Interviewer: How does a small protein grip a surface where greasy side chains lie among charged ones? That is the problem at this site on an AAA+ ATPase domain-containing protein from Bacillota.

The target sequence is: MNTKRTVFLISGPPGAGKSTLADKICKSMDGLCVHIEGDLLYNLVKKGWVHPCDDLDNFFLNVLWDNIVALVENFTNNNMNVVTDYVFSIEQIFSVIDRIKNLDINIKIIVIKSDINILINRDKERSGVAYVGEDRIRQIVKDFNSNKFPERLILENNDADLGDLVNIVLNEGRFTVN

The starting minibinder, 64 residues long, is: MTRRERFERVVEEVLEKFKSRASPERIEALRREFYRLADRFLEFRFPLGEFREAIEEIAELKVR

Structure prediction before any mutation:
Amino acid sequence: MNTKRTVFLISGPPGAGKSTLADKICKSMDGLCVHIEGDLLYNLVKKGWVHPCDDLDNFFLNVLWDNIVALVENFTNNNMNVVTDYVFSIEQIFSVIDRIKNLDINIKIIVIKSDINILINRDKERSGVAYVGEDRIRQIVKDFNSNKFPERLILENNDADLGDLVNIVLNEGRFTVN
Amino acid sequence: MTRRERFERVVEEVLEKFKSRASPERIEALRREFYRLADRFLEFRFPLGEFREAIEEIAELKVR
């Protein structure tokens, strides 16, 4: 019986349902589970905040990676499962893994893929500052798709039942990388 | 040729396509990044073809 804690790293373009899936996975786990929302961690900077696209030299992004690794170490050392979501590039997600792979944990990587029309439709239902606009959504998805993640890690989410997606993530071995 | 040598060869083949479009310093930074990525693809047993695809796109974006 495997009693090791599990760390999930979830990537995907904005609007693909990363945080929603992460939350549901976390609530479905046996034992304690922490959901680390990468965007919330990035936004702890209240003075001097810079949009990630304008973060020259990746100063704030590197701080974010350091914080994610530190939290993963702390929570898993305290017998907690961890689900982290962020718009990870392929280099970023594997860089984080390099730093945590020597912990006594199971590591799962999930990359959510959603049809562009679904993402645009979800954006139209947003209000205020959350609304992005179709042209911007298309550019963000194009930029994200330059990250050629291995097909084994891709989870399609085109309005699928959330419970079914969680079952796929938890029960299919293809997302486990260690 | 070992599996690692095949991944390393792919790194050098891809970088050769971009060496006239980027400084030697940029090419060396990409090489280090791509060897780290190769280590993960080898460790996790991802296909060589998918590795080539990934680093070609990364190089295009970072050189362009």

Designer: It has to cover nonpolar surface while accommodating the charges nearby. Nothing here is measured: the structures and the effects on binding are all computed.

Interviewer: Briefly, what does p.Leu61Lys do for binding in the first round?

Designer: It improves predicted binding. Leu61, on the binder's third helix, only grazes target Ser146. Lysine makes light contact with target Glu91, Ser146 and Asn147, so a positive charge near Glu91 may be what helps. Binder Arg40 also gains contact with target Lys101, and binder Ile58 replaces Phe41 against target Ile90. This variant becomes the current lead.

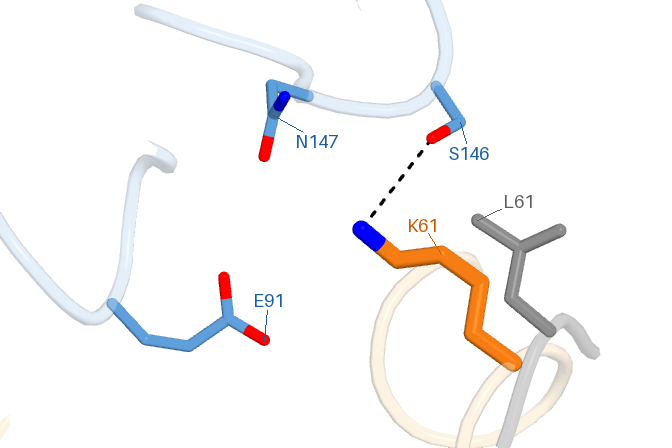
The p.Leu61Lys edit, with the old side chain gray, the new one orange, and target Glu91, Ser146 and Asn147 blue. Dashes in these pictures mark polar contacts in a single prediction; the text counts only contacts that most of the models share.

Interviewer: Is adding p.Glu33Leu an improvement?

Designer: Yes, a predicted improvement. Glu33, on the binder's second helix, puts a negative charge close to target Glu91. Leucine rests against that residue without the charge, which probably relieves repulsion. Although binder Ile58 loses its Glu91 contact, the edit is carried forward.

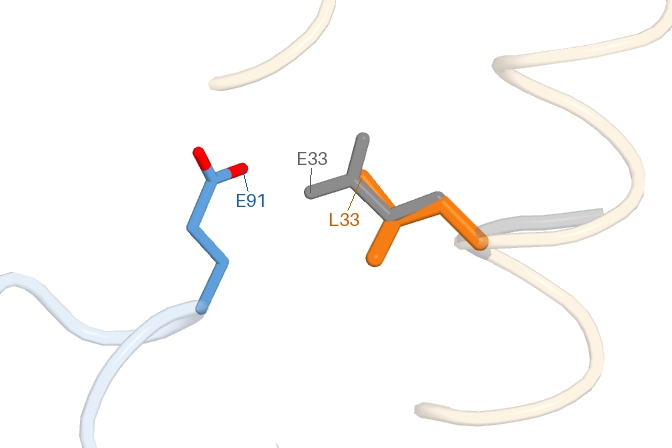
The p.Glu33Leu edit beside target Glu91.

Interviewer: Is the p.Glu57Gly variant a stronger binder than the current lead, or a weaker one?

Designer: Stronger, as modelled. Glu57, on the binder's third helix, lies against target Lys148, whereas glycine merely brushes target Ser146. Meanwhile, binder Ile58 regains target Glu91, and binder Lys61 forms a salt bridge with it. The benefit may come from these neighbours settling better. Gly57 joins Lys61 and Leu33 in the current lead.

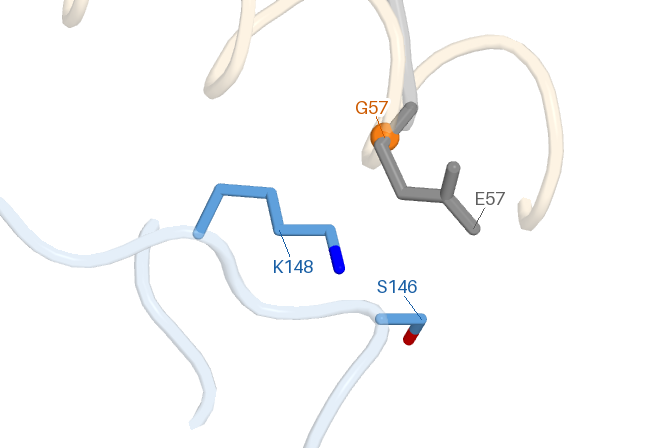
The p.Glu57Gly edit with target Ser146 and Lys148.

Interviewer: In short, how does p.Ile58His affect binding?

Designer: It greatly impairs predicted binding. Binder Ile58 sits against target Ile90 and Glu91, while histidine hardly reaches Glu91. Binder Lys61 also loses its salt bridge to Glu91 and its hydrogen bond to target Asn147. A polar ring seems a poor substitute for a branched hydrocarbon here, so Ile58 stays.

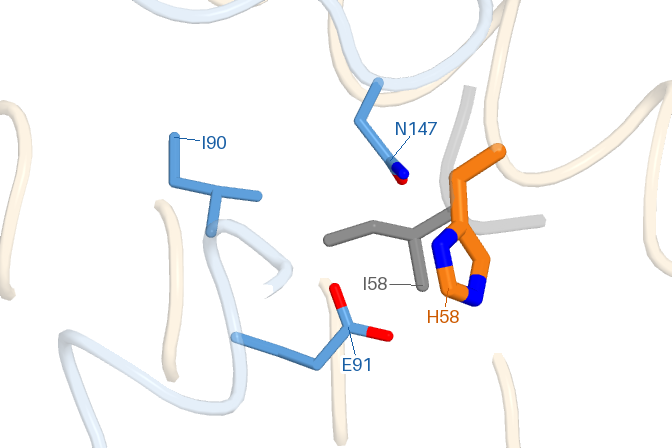
The p.Ile58His edit with target Ile90, Glu91 and Asn147.

Interviewer: Does p.Phe46Tyr improve binding to the target?

Designer: No, it is a large predicted regression. Phe46, in a binder loop, nestles against target Phe94, Pro150, Arg152 and Leu153. Tyrosine touches the same residues, so the contacts don't explain the result. Its hydroxyl may be costly to bury there. The current lead keeps phenylalanine.

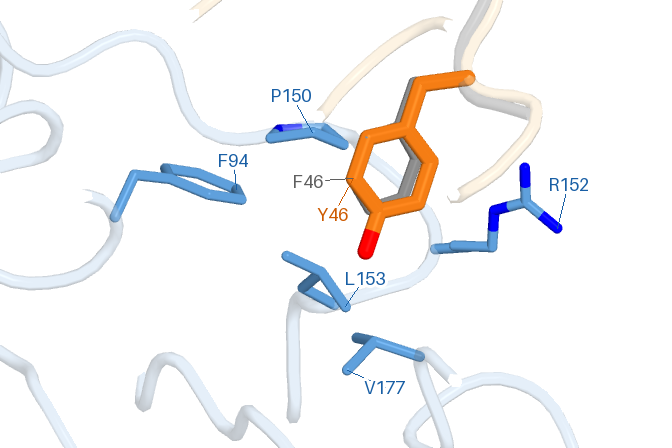
The p.Phe46Tyr edit among target Phe94, Pro150, Arg152, Leu153 and Val177.

Interviewer: Which describes p.Glu43Val, stronger than the current lead or weaker?

Designer: Weaker, by prediction. Glu43, on the binder's second helix, just reaches target Lys101, and valine has no consistent contact with the target. Losing a loose charge attraction could matter, as could valine's lower preference for helices. The edit is dropped.

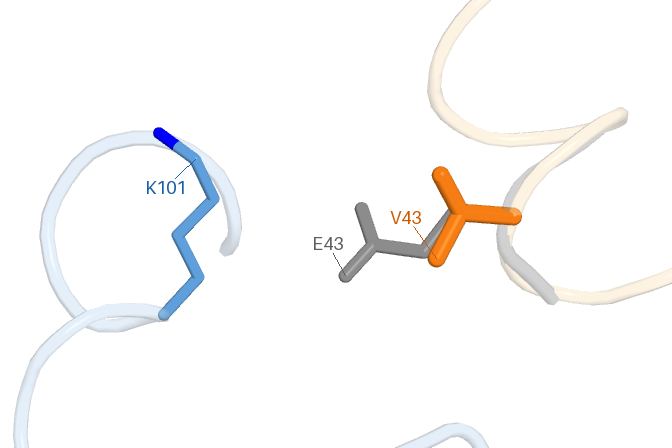
The p.Glu43Val edit near target Lys101.

Interviewer: Briefly, p.Glu53Leu and binding?

Designer: Essentially no predicted effect. At this position on the binder's third helix, glutamate and leucine both lean on target Lys148, which suggests that the contact doesn't depend on a negative charge. The current lead retains Glu53.

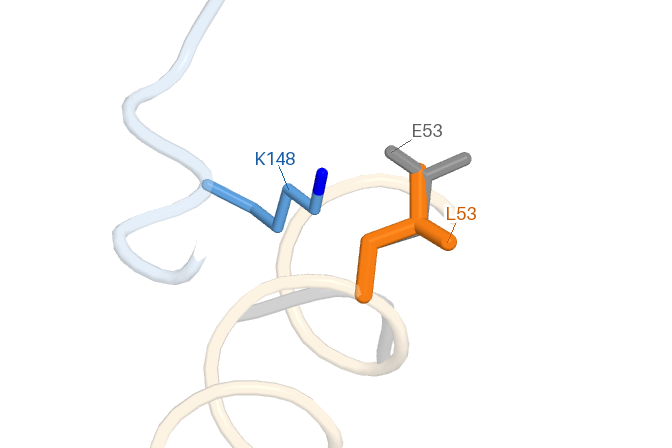
The p.Glu53Leu edit beside target Lys148.

Interviewer: Does the p.Phe44Ile variant represent an improvement?

Designer: No, the computed binding is far worse. Phe44, on the binder's second helix, presses against target Phe94, Ile97 and Val177, and its backbone hydrogen-bonds to target Arg152. With isoleucine, the binder cannot be placed reliably, so its contacts are unknown. I infer that hydrophobicity alone can't replace the ring's shape and reach. Phe44 stays.

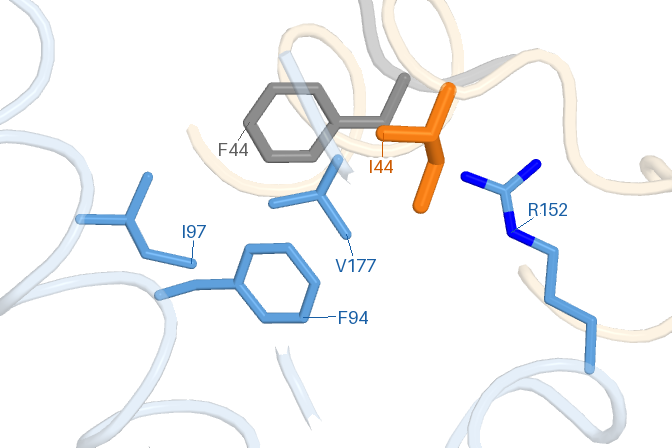
The p.Phe44Ile edit with target Phe94, Ile97, Arg152 and Val177.

Interviewer: Does p.Ala54Asp make a stronger binder or a weaker one?

Designer: A much weaker one is predicted. Ala54, on the binder's third helix, lightly touches target Ile90 and Lys148. The aspartate variant has no dependable bound arrangement to inspect. A larger, charged group may fit badly beside nonpolar Ile90, and alanine is retained.

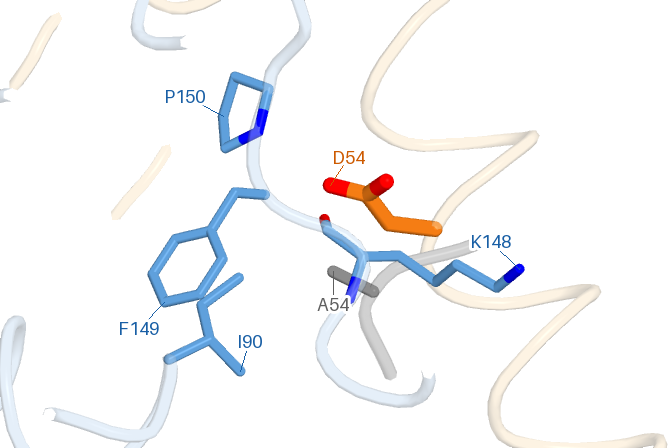
The p.Ala54Asp edit with target Ile90, Lys148, Phe149 and Pro150.

Interviewer: What does p.Arg45Trp do?

Designer: It leaves predicted binding about the same. Arginine and tryptophan both just skim target Arg152 from this binder loop position. Such different side chains faring alike suggests that the position contributes little. The current lead is unchanged.

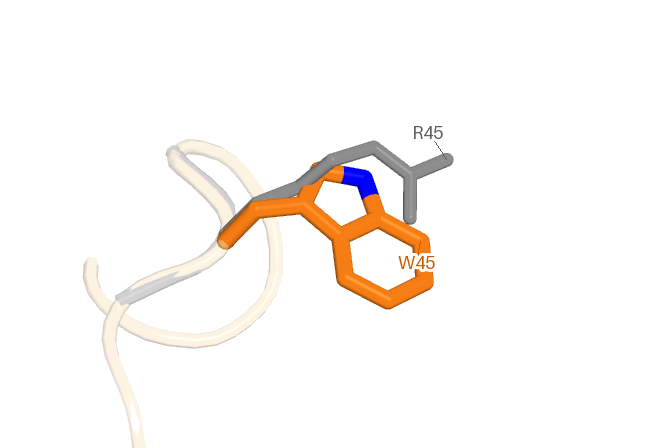
The p.Arg45Trp edit, with no target residue close enough to be drawn.

Interviewer: Is p.Phe46Leu an improvement on the current lead?

Designer: No, a predicted regression. Leucine keeps the binder loop in contact with target Pro150 and Arg152 but loses Phe94 and Leu153, probably because it is shorter. The setback is milder than with tyrosine, so the site seems to favor a full ring without a polar tip. Phe46 remains.

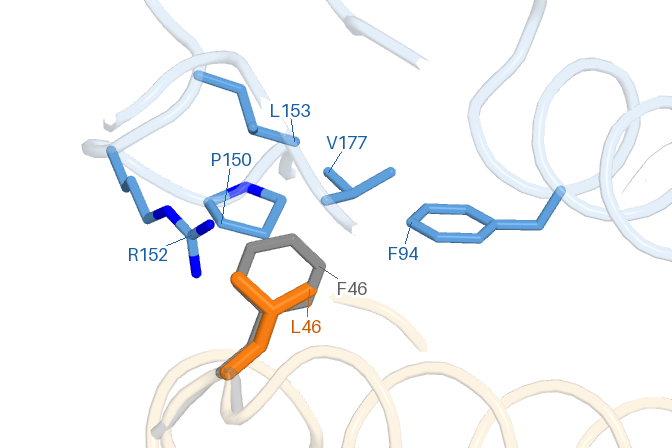
The p.Phe46Leu edit among target Phe94, Pro150, Arg152, Leu153 and Val177.

Interviewer: Is the p.Glu50His variant stronger or weaker?

Designer: Far weaker, as modelled. Glu50, on the binder's third helix, lies against target Pro150 and hydrogen-bonds to the backbone of target Glu151. Histidine may be unable to reproduce that bond, but its complex is too uncertain to tell. The edit is set aside.

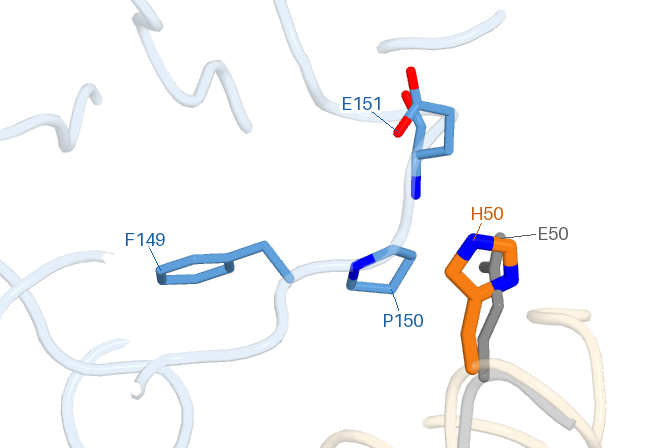
The p.Glu50His edit with target Phe149, Pro150 and Glu151.

Interviewer: And what is the effect of p.Glu50Thr?

Designer: It sharply impairs predicted binding. Threonine still meets target Pro150, but the hydrogen bond to the Glu151 backbone is gone, presumably because its hydroxyl cannot reach that far. A new contact between binder Phe41 and target Ile90 doesn't compensate, and glutamate stays.

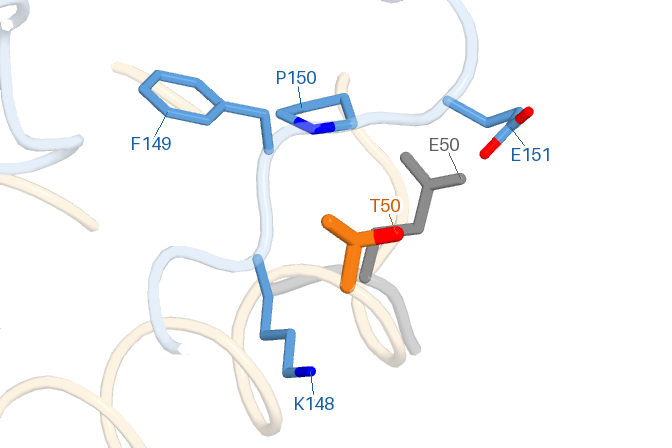
The p.Glu50Thr edit with target Lys148, Phe149, Pro150 and Glu151.

Interviewer: Does p.Glu50Val improve on the current lead?

Designer: No, a large regression is predicted. Valine also keeps target Pro150 and lacks the hydrogen bond. Other contacts shift as well: binder Leu33 leaves target Glu91, and binder Phe41 trades target Pro150 for Ile90. Together, the rounds at this position suggest that glutamate's bond to the target backbone matters, and Glu50 is kept.

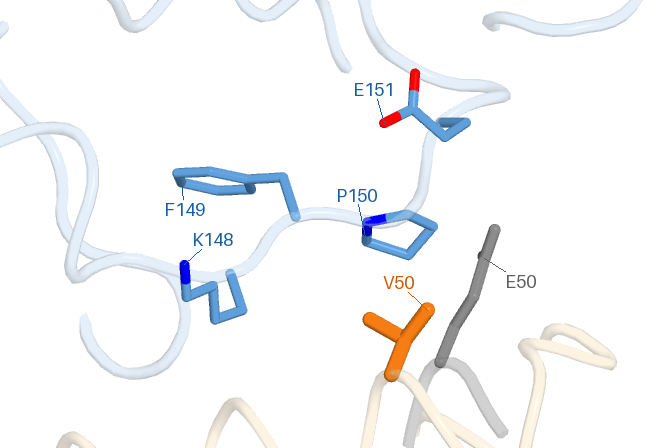
The p.Glu50Val edit with target Lys148, Phe149, Pro150 and Glu151.

Interviewer: Which fits p.Ile58Asn, a stronger binder or a weaker one?

Designer: A weaker one, by prediction. Asparagine hydrogen-bonds to target Glu91 but gives up isoleucine's snug contact with Ile90 and Glu91. As with histidine, binder Lys61 loses its salt bridge. Nonpolar contact appears to be worth more here than the new bond, so Ile58 is retained.

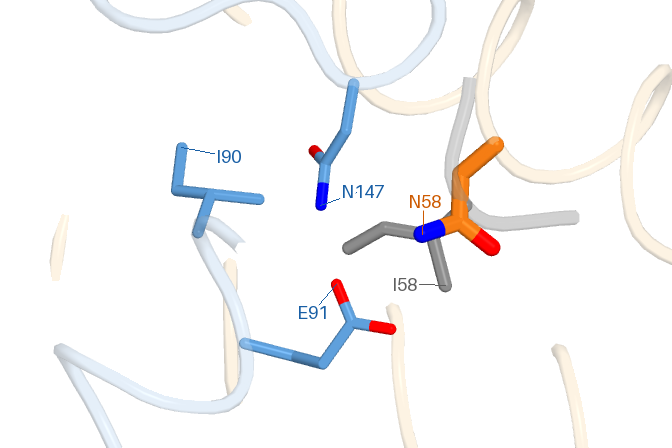
The p.Ile58Asn edit with target Ile90, Glu91 and Asn147.

Interviewer: Briefly, how does binding respond to p.Arg40Lys?

Designer: It is predicted to weaken. Arg40, on the binder's second helix, lies along target Phe94, Asp98 and Lys101 and forms a salt bridge with Asp98. Lysine keeps that bridge and the Phe94 contact but covers less of the target, and binder Lys61 loses its bonds to target Glu91 and Asn147. Arginine's broad, flat end seems to offer something beyond charge, and it stays.

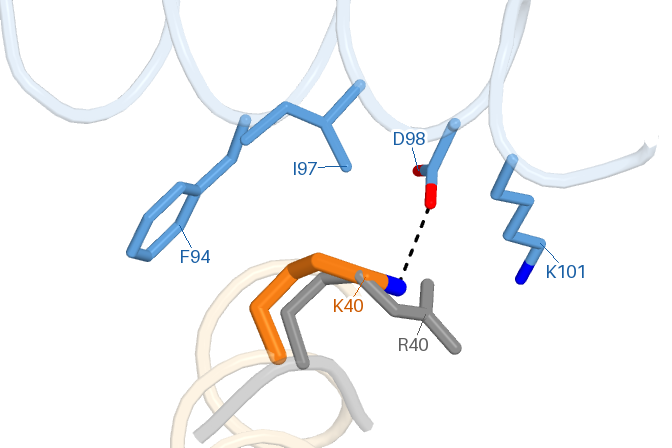
The p.Arg40Lys edit with target Phe94, Ile97, Asp98 and Lys101.

Interviewer: Which design ranks highest overall?

Designer: The one carrying p.Leu61Lys, p.Glu33Leu and p.Glu57Gly. It is predicted to bind far better than the start, and its interface is modelled with confidence.

Its sequence is: MTRRERFERVVEEVLEKFKSRASPERIEALRRLFYRLADRFLEFRFPLGEFREAIEGIAEKKVR

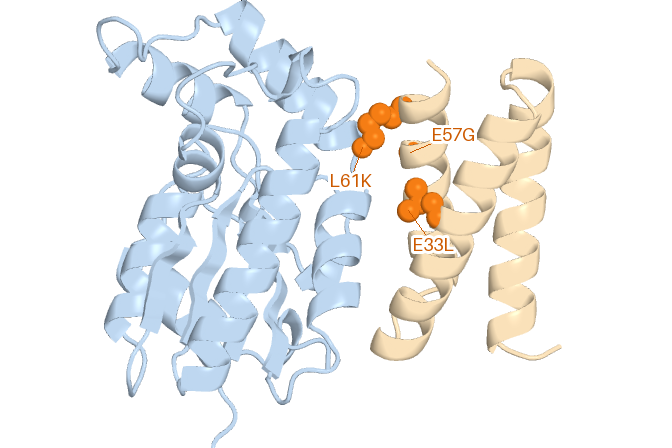
The whole final complex, with the target pale blue, the binder pale orange, and the side chains that differ from the start as orange spheres.

Interviewer: So what does this target want from a binder?

Designer: The predictions favor phenylalanines at binder positions 44 and 46, covering the nonpolar patch around target Phe94 and Pro150. Binder Leu37 and Phe41 also lie on that patch, though no edit tests them. Nearby, the favored residues are glutamate at binder position 50, long enough to reach the backbone of target Glu151, and arginine at 40, paired with target Asp98.

Around target Ile90 and Glu91, the predictions favor nonpolar isoleucine at binder position 58, uncharged leucine at 33 and lysine at 61, which joins binder Lys62 in pairing with Glu91. Small residues suit binder positions 54 and 57, while 45 and 53 each tolerate the replacement tried.

They argue against acidic side chains at binder positions 33, 54 and 57, polar ones at 58, and valine at 43. They also caution against swaps that only look conservative: tyrosine or an aliphatic residue in place of a key phenylalanine, or lysine in place of Arg40, is expected to weaken binding.